The target is a bacterial HigB family toxin from a type II toxin-antitoxin system: MRIISNRALVEFAQTHPQAQSVLQGWRQVIEKNSFANWAQLKKTFNSVDKVADLAVFDVGGNKYRIIAYIRFEKQILYIKAVLTHSEYDKGAWKS

The starting binder is an antibody Fv, with heavy and light variable domains: VH: EVKLVESGGGLVKPGGSLKLSCAASGFSVEKLDMSWIRQTPEKRLEWVATITGALTKTYYPDSVKGRFTISKDNARNTLYLQMSSLRSGDTALYYCTREDDYYGGPDVWGQGTTVTVSS VL: DVLMTQTPLSLPVSLGDQASISCRSSQSLVDVFGDQGLEWYLQKPGQSPKLLIYKGSDRASGVPDRFSGSGSGTDFTLKISRVEAEDLGVYYCFQGVQKPFTFGSGTKLEIK

A model of the two together, with the target as the first chain:
């Protein structure tokens, strides 16, 4: 599955060095696999939540969230936000 | 078909203002990083502004910061560049670009719109 | 700012020759994930630039295999194994690792 854009991950990792290995691991799993639908995605990412039309990934043992739009038919994942847990709880990503 | 069409270029005096538009089709400007890149008369390419798909952040080089504003209208699927305090050094062909998904470099370019700053 | 230095500025060739273009950056273009943040673009006469190479060495979709990118860190090379008439134009390197994003000055590939 193709990620748009890896720049969002790179920029978050630059300001949060402790997130580097976790974000790279998540990126590699997404990029090296195909996910035909939500059920297949959830088999690999057991804690992923669906919030309206968004996928919310819990990465790094609840430390970080990746918010994404997923076009399963195109195998494209659009990153909406990469957040710390506290930034996620504030809810600004919903707008 | 993915397409970008720029408009709004023209002749303007130093200190003047101009607003460029870029109509996008075949994809949503909301979800992708979009940029303005200009080509000088000397054929040099210069990055001018980026608006991200993620969190809708804006970025500028120091040469245009405070004078140029990138924005988008998701409902019209259109990117804008508001330019003010224009200088002769801003004379260029202005390209609207969609960023490459890997490093955010431009993978889709419009045909450009010409801005000429001359007294 | 990351300075991108291209050499040569003009490269006259005969059709069928190998061409080699250098790009050097003032700072490493390796990102936090270990990927090379160097891209190559071709601008043909009267056209907009077109992506050829990303990640320093990966060909974009539809780019012929006679184009190859190599190098790492600060030193990068674009090679064309057999120059064709459609390859003529100006080649630019680009870095998108650090803001401001910067281009090289360009290398004009032209017929002798």
């Amino acid at each position: 599955m193709r990620i748009i854009s890896n720049r969002a991950l790179v920029e978050f990792a630059q300001t949060h060095p402790q997130a580097q290995s976790v974000l790279q691991g998540w990126r590699q799993v997404i990029e090296k696999n195909s996910f035909a639908n939500w059920a297949q995605l959830k088999k690999t990412f057991n804690s992923v939540d669906k919030v309206a039309d968004l996928a919310v990934f819990d990465v790094g043992g609840n430390k970080y969230r990746i918010i994404a739009y997923i076009r399963f038919e195109k195998q494209i994942l659009y990153i909406k936000a990469v957040l710390t847990h506290s930034e996620y709880d504030k809810g600004a990503w919903k707008s | 078909e993915v397409k970008l069409v720029e408009s709004g270029g023209g002749l303007v005096k130093p200190g003047g203002s101009l607003k460029l538009s870029c109509a996008a089709s075949g994809f949503s400007v909301e979800k992708l990083d979009m940029s303005w890149i200009r080509q000088t008369p000397e054929k040099r390419l210069e990055w001018v502004a980026t608006i991200t798909g993620a969190l809708t952040k804006t970025y500028y080089p120091d040469s245009v910061k405070g004078r140029f504003t990138i924005s988008k209208d998701n409902a019209r699927n259109t990117l804008y560049l508001q330019m003010s305090s224009l200088r002769s050094g801003d004379t260029a062909l202005y390209y609207c670009t969609r960023e490459d998904d890997y490093y955010g470099g431009p993978d889709v370019w419009g045909q450009g719109t010409t801005v000429t700053v001359s007294s | 700012d990351v300075l991108m230095t291209q050499t040569p500025l003009s490269l006259p060739v005969s059709l069928g020759d190998q061409a080699s273009i250098s790009c050097r950056s003032s700072q490493s273009l390796v990102d936090v994930f270990g990927d090379q943040g160097l891209e190559w673009y071709l601008q043909k006469p009267g056209q907009s630039p077109k992506l050829l190479i990303y990640k320093g060495s990966d060909r974009a979709s539809g780019v012929p295999d006679r184009f190859s990118g190599s190098g790492s860190g600060t030193d990068f090379t674009l090679k064309i194994s057999r120059v064709e008439a459609e390859d003529l134009g100006v080649y630019y390197c680009f870095q998108g690792v650090q803001k401001p994003f910067t281009f090289g000055s360009g290398t004009k590939l032209e017929i002798k």

The site has a helical part and a strand part. The light chain meets the helices, with light F33 lying among target L9, V10, A13, Q20, L23, Q24 and R27. Heavy CDR-H1 and CDR-H2 cover the strands around target I4, Y69, Y78 and I79 to A81, while CDR-H3 reaches target R2, N6, R7 and R27. Numbering runs sequentially along each chain.

All structures and binding effects here are computed, not measured. Each variant is compared with the baseline, the best design up to that point.

## Light F33M

Light F33M is predicted to destabilize the complex severely. In CDR-L1, the phenylalanine rests against target L9, V10, L23 and their neighbours and makes a backbone hydrogen bond to Q24. With methionine, the binder cannot be placed reliably. Greasiness alone seems insufficient: a flexible chain probably cannot fill this space as a flat ring does.

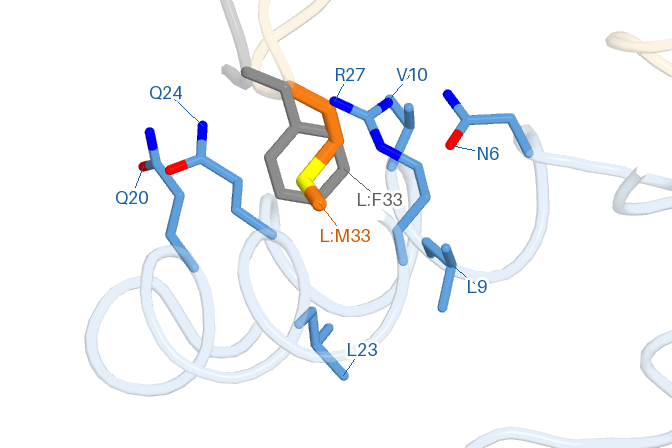
Light F33M beside target L9, V10, L23 and Q24, with the old side chain gray, the new one orange and target residues blue. In every panel, a dashed line is a polar contact in that particular model; a bond that most other predictions lack is treated as absent in the text.

## Heavy K31W, L55D, Y103D and light F33N

Together, heavy K31W, L55D and Y103D with light F33N hurt predicted binding badly. In the baseline, heavy K31 lies against target Y69 and Y78, heavy L55 against A81, and heavy Y103 makes a backbone hydrogen bond to R7. The variant has no dependable pose. Putting a polar amide in the hydrophobic site of light F33 is a plausible cause, but the changes cannot be separated.

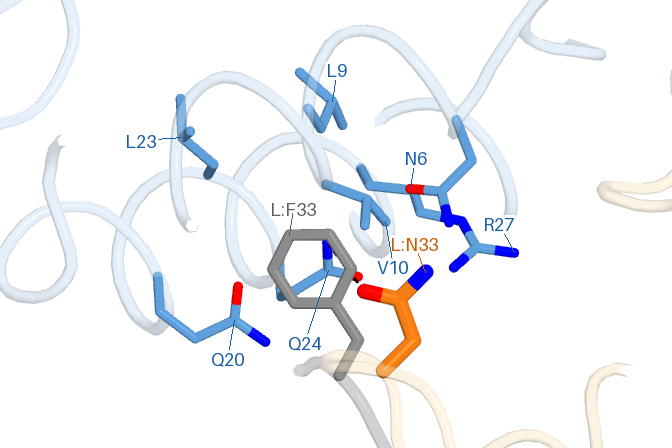
Light F33N with target L9, V10, L23 and Q24.

## Heavy L32F and light F33I

With heavy L32F and light F33I, the modelled hold on the target is far looser than the baseline's. Heavy L32 in CDR-H1 had contacted target I4 and Y78, but now the whole placement is uncertain. Branched isoleucine may be a poor stand-in for the light-chain ring, though the heavy change could also contribute.

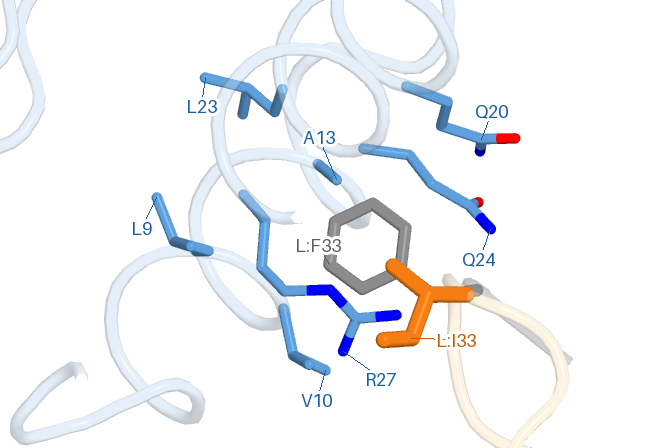
Light F33I, laid onto the earlier design's pose, near target L9, V10, A13 and L23.

## Light V32M

Consider light V32M: predicted affinity falls sharply. The valine sits against target V10 and Q20, next to light F33, and methionine leaves no trustworthy binding geometry. A compact side chain may be needed to fit against the helix or to support the shape of CDR-L1.

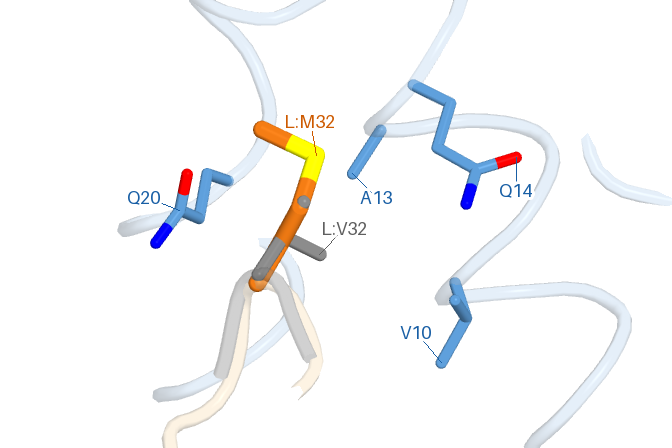
Light V32M with target V10, A13, Q14 and Q20.

## Heavy D101E and light D31E, K99L, F101L

Heavy D101E with light D31E, K99L and F101L greatly destabilizes the computed complex. Originally, heavy D101 forms a salt bridge with target R2 and light K99 with E11, while light D31 touches V10 and light F101 touches R7. No convincing pose remains. Both acids keep their charge, whereas the leucines remove a positive charge and a ring from CDR-L3, but no one change can be blamed.

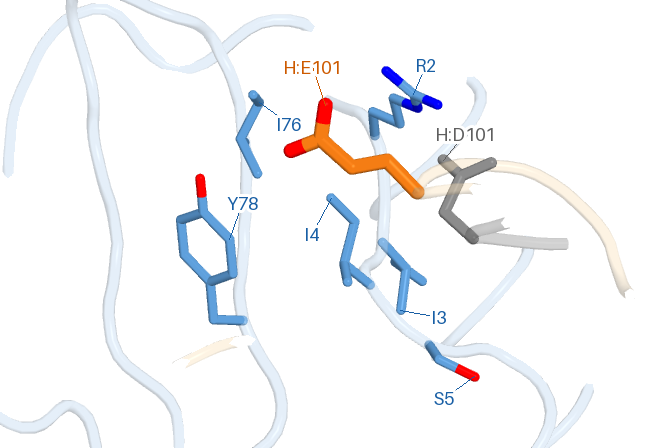
Heavy D101E, superimposed on the earlier design's pose, near target R2, I4 and S5.

## Light D35Y

The light D35Y change helps predicted binding. This CDR-L1 aspartate forms a salt bridge with target R27, and the tyrosine lies against that arginine instead. Aromatic rings are good partners for arginine's flat guanidinium group, and such contact may be worth more than an exposed ion pair competing with water. Light Y35 enters the baseline.

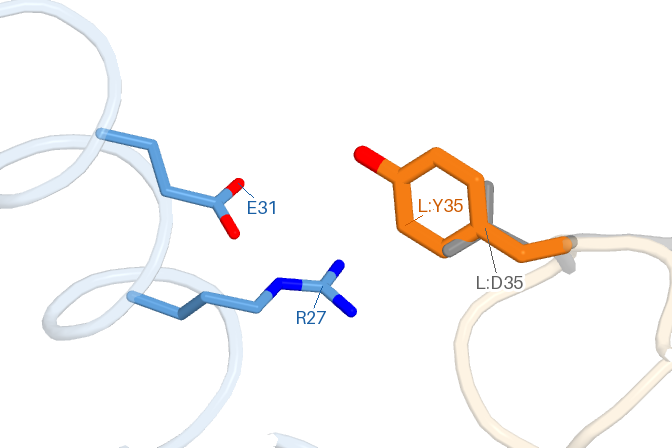
Light D35Y with target R27 and E31.

## Light D31P and F101Y

Against the new baseline, light D31P with F101Y has a much weaker computed grip. The contacts of light D31 with target V10 and light F101 with R7 give way to an unresolved placement. Proline could distort CDR-L1, or the added hydroxyl could crowd CDR-L3; this pair cannot tell us which.

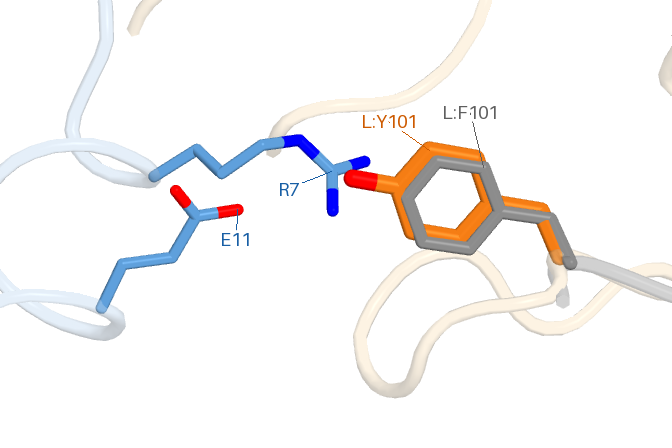
Light F101Y, laid onto the earlier design's pose, with target R7 and E11.

## Heavy Y102R

Heavy Y102R lowers predicted affinity. The CDR-H3 tyrosine contacts target N6 and V10 and hydrogen bonds to R27. Arginine gives these up and brings its positive charge close to target R2. Lost packing and repulsion could both matter in this setting.

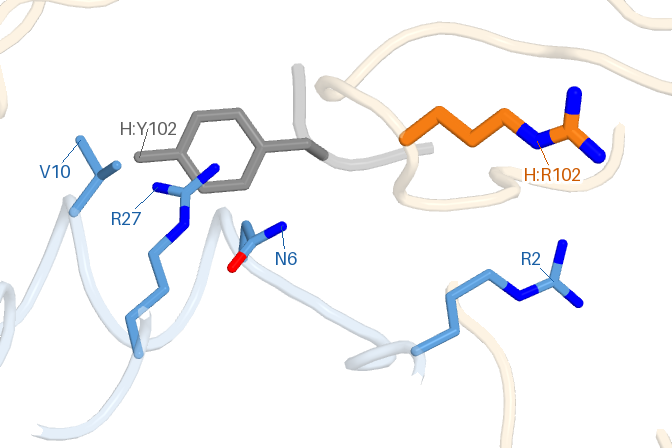
Heavy Y102R with target R2, N6, V10 and R27.

## Light V97A

The predicted outcome of light V97A is a far less stable complex. This CDR-L3 valine only grazes target Q14, yet with alanine the binder has no reliable placement. Direct contacts do not explain so large an effect; the valine may help shape the loop.

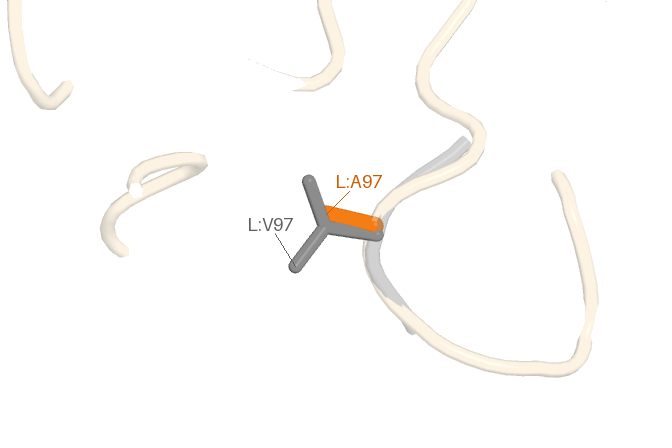
Light V97A, with no target residue close enough to be drawn.

## Light V32P and K99D

Light V32P with K99D is expected to hurt binding heavily. The baseline has light V32 against target V10 and light K99 paired with E11, and the variant yields no credible pose. Aspartate would turn that attraction into repulsion, while proline constrains the backbone next to light F33. Either could be responsible.

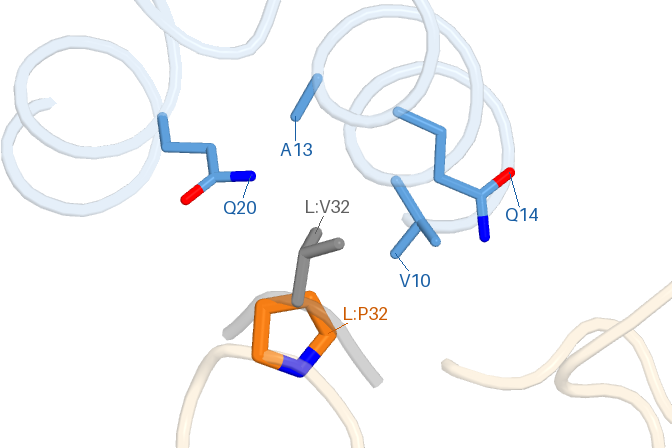
Light V32P, overlaid on the earlier design's pose, near target V10, A13, Q14 and Q20.

## Heavy Y103D and light F33S

The variant with heavy Y103D and light F33S holds the target far more loosely in the prediction. Heavy Y103 has no persistent target contact in this baseline, whereas light F33 still nestles between the helices. The binder's position again becomes uncertain. Serine would leave most of the ring's space empty, making it the likelier cause, though it is not tested alone.

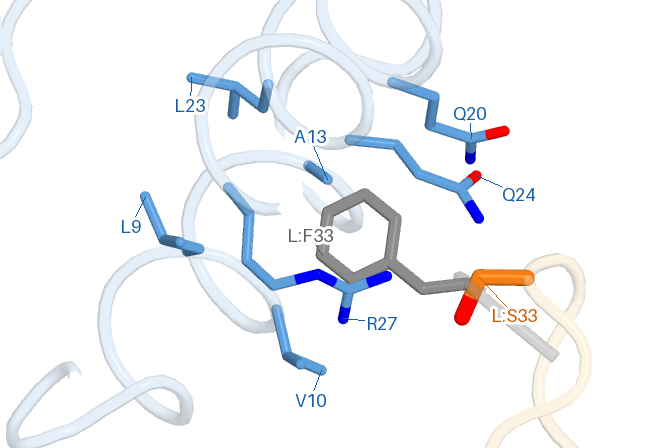
Light F33S, laid onto the earlier design's pose, near target L9, V10, A13 and L23.

## Heavy L55S

Take heavy L55S: computed affinity drops. In CDR-H2, the leucine leans on target A81 while its backbone hydrogen bonds to the backbone of K80. Serine merely brushes K80, and neighbouring heavy A54 loses contact with I79. Serine has the same backbone groups, so the leucine side chain probably holds the loop where that bond can form.

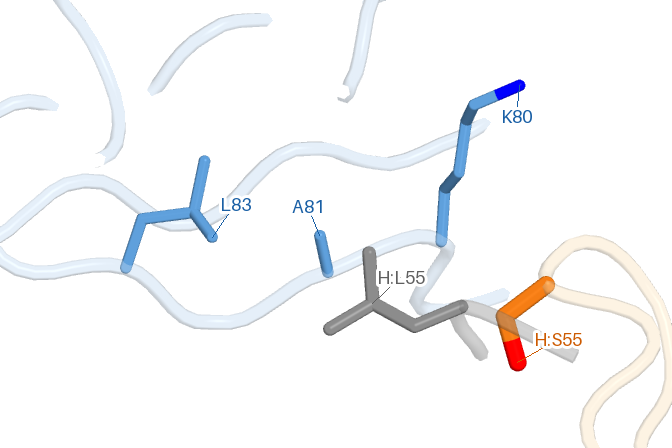
Heavy L55S with target K80, A81 and L83.

## Heavy L55K

Heavy L55K strongly destabilizes the modelled complex. Lysine keeps neither the backbone bond to target K80 nor the contact with A81, and finds no lasting partner. Length evidently does not replace leucine's hydrophobic shape, and a positive charge near K80 may explain why it fares worse than serine.

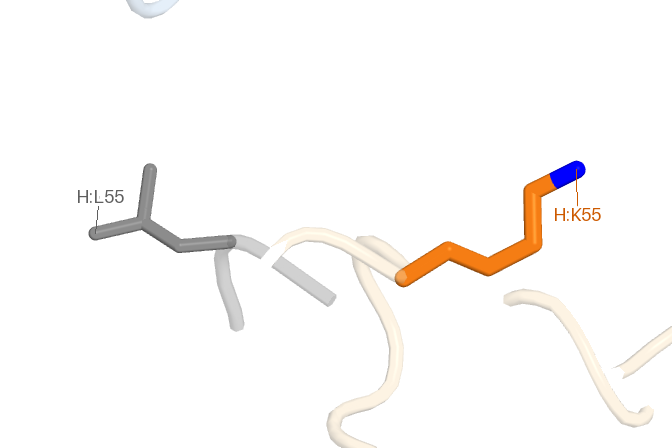
Heavy L55K, with the old binder laid onto the new pose and no target residue near enough to draw.

## Light Y35E

The light Y35E change is about neutral for predicted binding. Glutamate trades the ring's contact with target R27 for a salt bridge. Since the original aspartate also made that bridge yet fared worse than tyrosine, reach may matter as well as charge. The baseline keeps Y35.

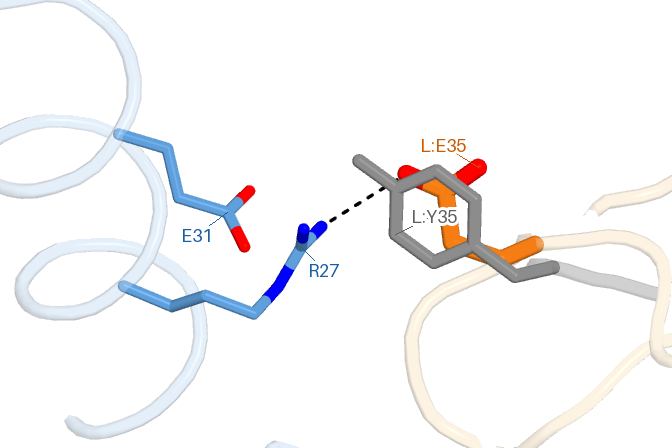
Light Y35E beside target R27 and E31.

## Heavy L32Y and G105E

With heavy L32Y and G105E, the predicted hold is firmer. Heavy L32 contacts only target I4 in this baseline, and tyrosine reaches Y78 as well. Heavy G105 in CDR-H3 scarcely meets target R7, whereas glutamate lies along R2 and forms a salt bridge with it.

Elsewhere, heavy D33 gains a hydrogen bond to target S5 and heavy Y59 one to E11, while heavy E99 loses its salt bridge with R7. Added aromatic surface and complementary charge could both help, so the credit is shared. Both changes are carried forward.

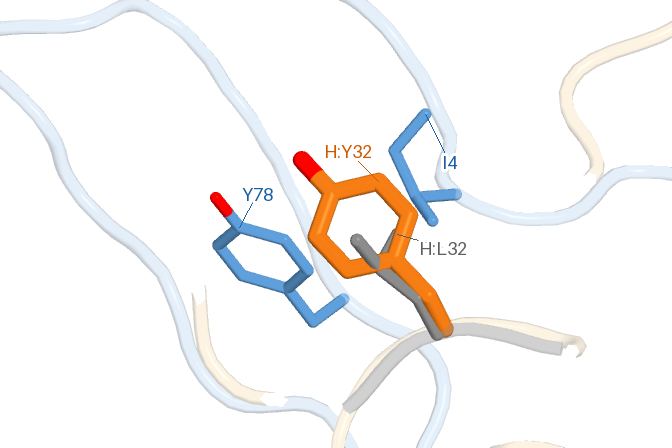
Heavy L32Y with target I4 and Y78.

## Heavy K31F and Y32F

Consider heavy K31F with Y32F: expected affinity is lowered. Both phenylalanines keep their predecessors' partners, target Y69 and Y78 for heavy 31, and I4 and Y78 for heavy 32. The differences lie elsewhere. Heavy E99 and the backbone of heavy Y103 regain bonds to target R7, but heavy D33 loses S5, heavy Y103 leaves N6, and heavy E105 no longer lies along R2. Removing the tyrosine hydroxyl may shift how the heavy chain sits, although that change is not isolated.

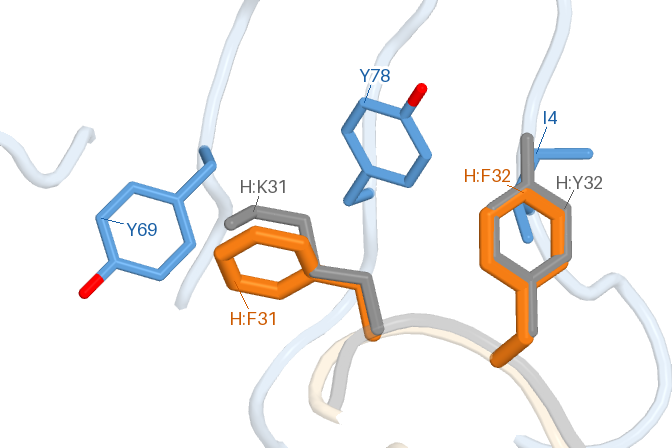
Heavy K31F and Y32F with target I4, Y69 and Y78.

## Heavy K31F, E99D, D101Y and Y102R

Heavy K31F, E99D, D101Y and Y102R together stabilize the predicted complex, and all are kept. Like the lysine, heavy F31 contacts target Y69 and Y78, now offering a ring to these aromatics. In CDR-H3, heavy E99 had no steady partner and heavy D101 and Y102 only skimmed target R7; none of their replacements makes a lasting contact.

Any benefit from those CDR-H3 changes is therefore probably indirect, and none of the changes can be credited alone. Heavy Y102R was unfavorable earlier, but the tyrosine then had contacts to lose. The return of K31F, this time beside Y32, also points suspicion at Y32F in the previous variant.

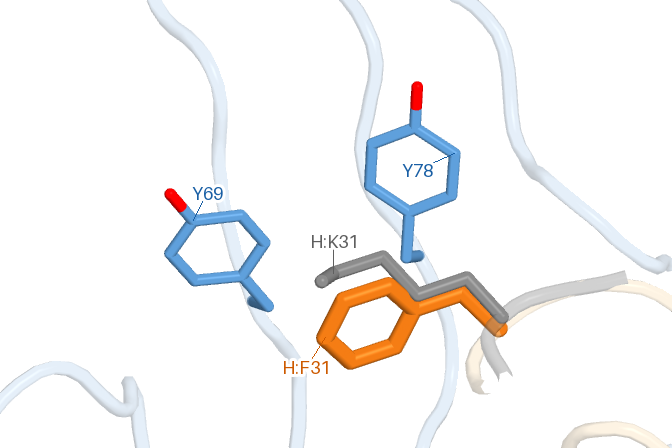
Heavy K31F with target Y69 and Y78.

## What the target wants

That last variant is the best overall, predicted to bind far better than the start and with a confidently modelled interface. It carries heavy K31F, L32Y, E99D, D101Y, Y102R and G105E, plus light D35Y.

Final sequence: VH: EVKLVESGGGLVKPGGSLKLSCAASGFSVEFYDMSWIRQTPEKRLEWVATITGALTKTYYPDSVKGRFTISKDNARNTLYLQMSSLRSGDTALYYCTRDDYRYGEPDVWGQGTTVTVSS VL: DVLMTQTPLSLPVSLGDQASISCRSSQSLVDVFGYQGLEWYLQKPGQSPKLLIYKGSDRASGVPDRFSGSGSGTDFTLKISRVEAEDLGVYYCFQGVQKPFTFGSGTKLEIK

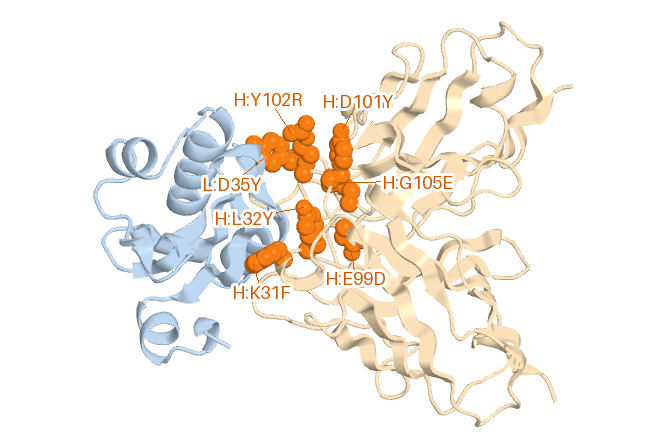
The whole final complex, with the target pale blue, the binder pale orange and side chains that differ from the start as orange spheres.

On the helices, the predictions favor phenylalanine at light 33, against target L9, V10, A13 and L23, with light D31 and a compact V32 beside it. Every variant that replaces this ring fares much worse, though only methionine is tried alone. Target R27 suits tyrosine at light 35, which both contacts and hydrogen bonds to it in the final model, and glutamate does about as well.

On the strands, they favor leucine at heavy 55, supporting the backbone bond to target K80, and aromatics over I4, Y69 and Y78. Heavy F31 and Y32 fill that role, with Y32 hydrogen bonding to Y78, although both arrive alongside other changes.

Polar partners complete the modelled interface: light K99 and heavy Y59 meet target E11, and heavy Y103 meets N6 and R27. Target R2 repeatedly attracts an acid from CDR-H3, finally heavy D100.

The predictions argue against serine or lysine at heavy 55, methionine at light 32, and positive charge close to target R2. They also discourage trimming light V97 despite its slight contact, and suggest caution with prolines in CDR-L1 or removing the charge of light K99, both tried only in combinations.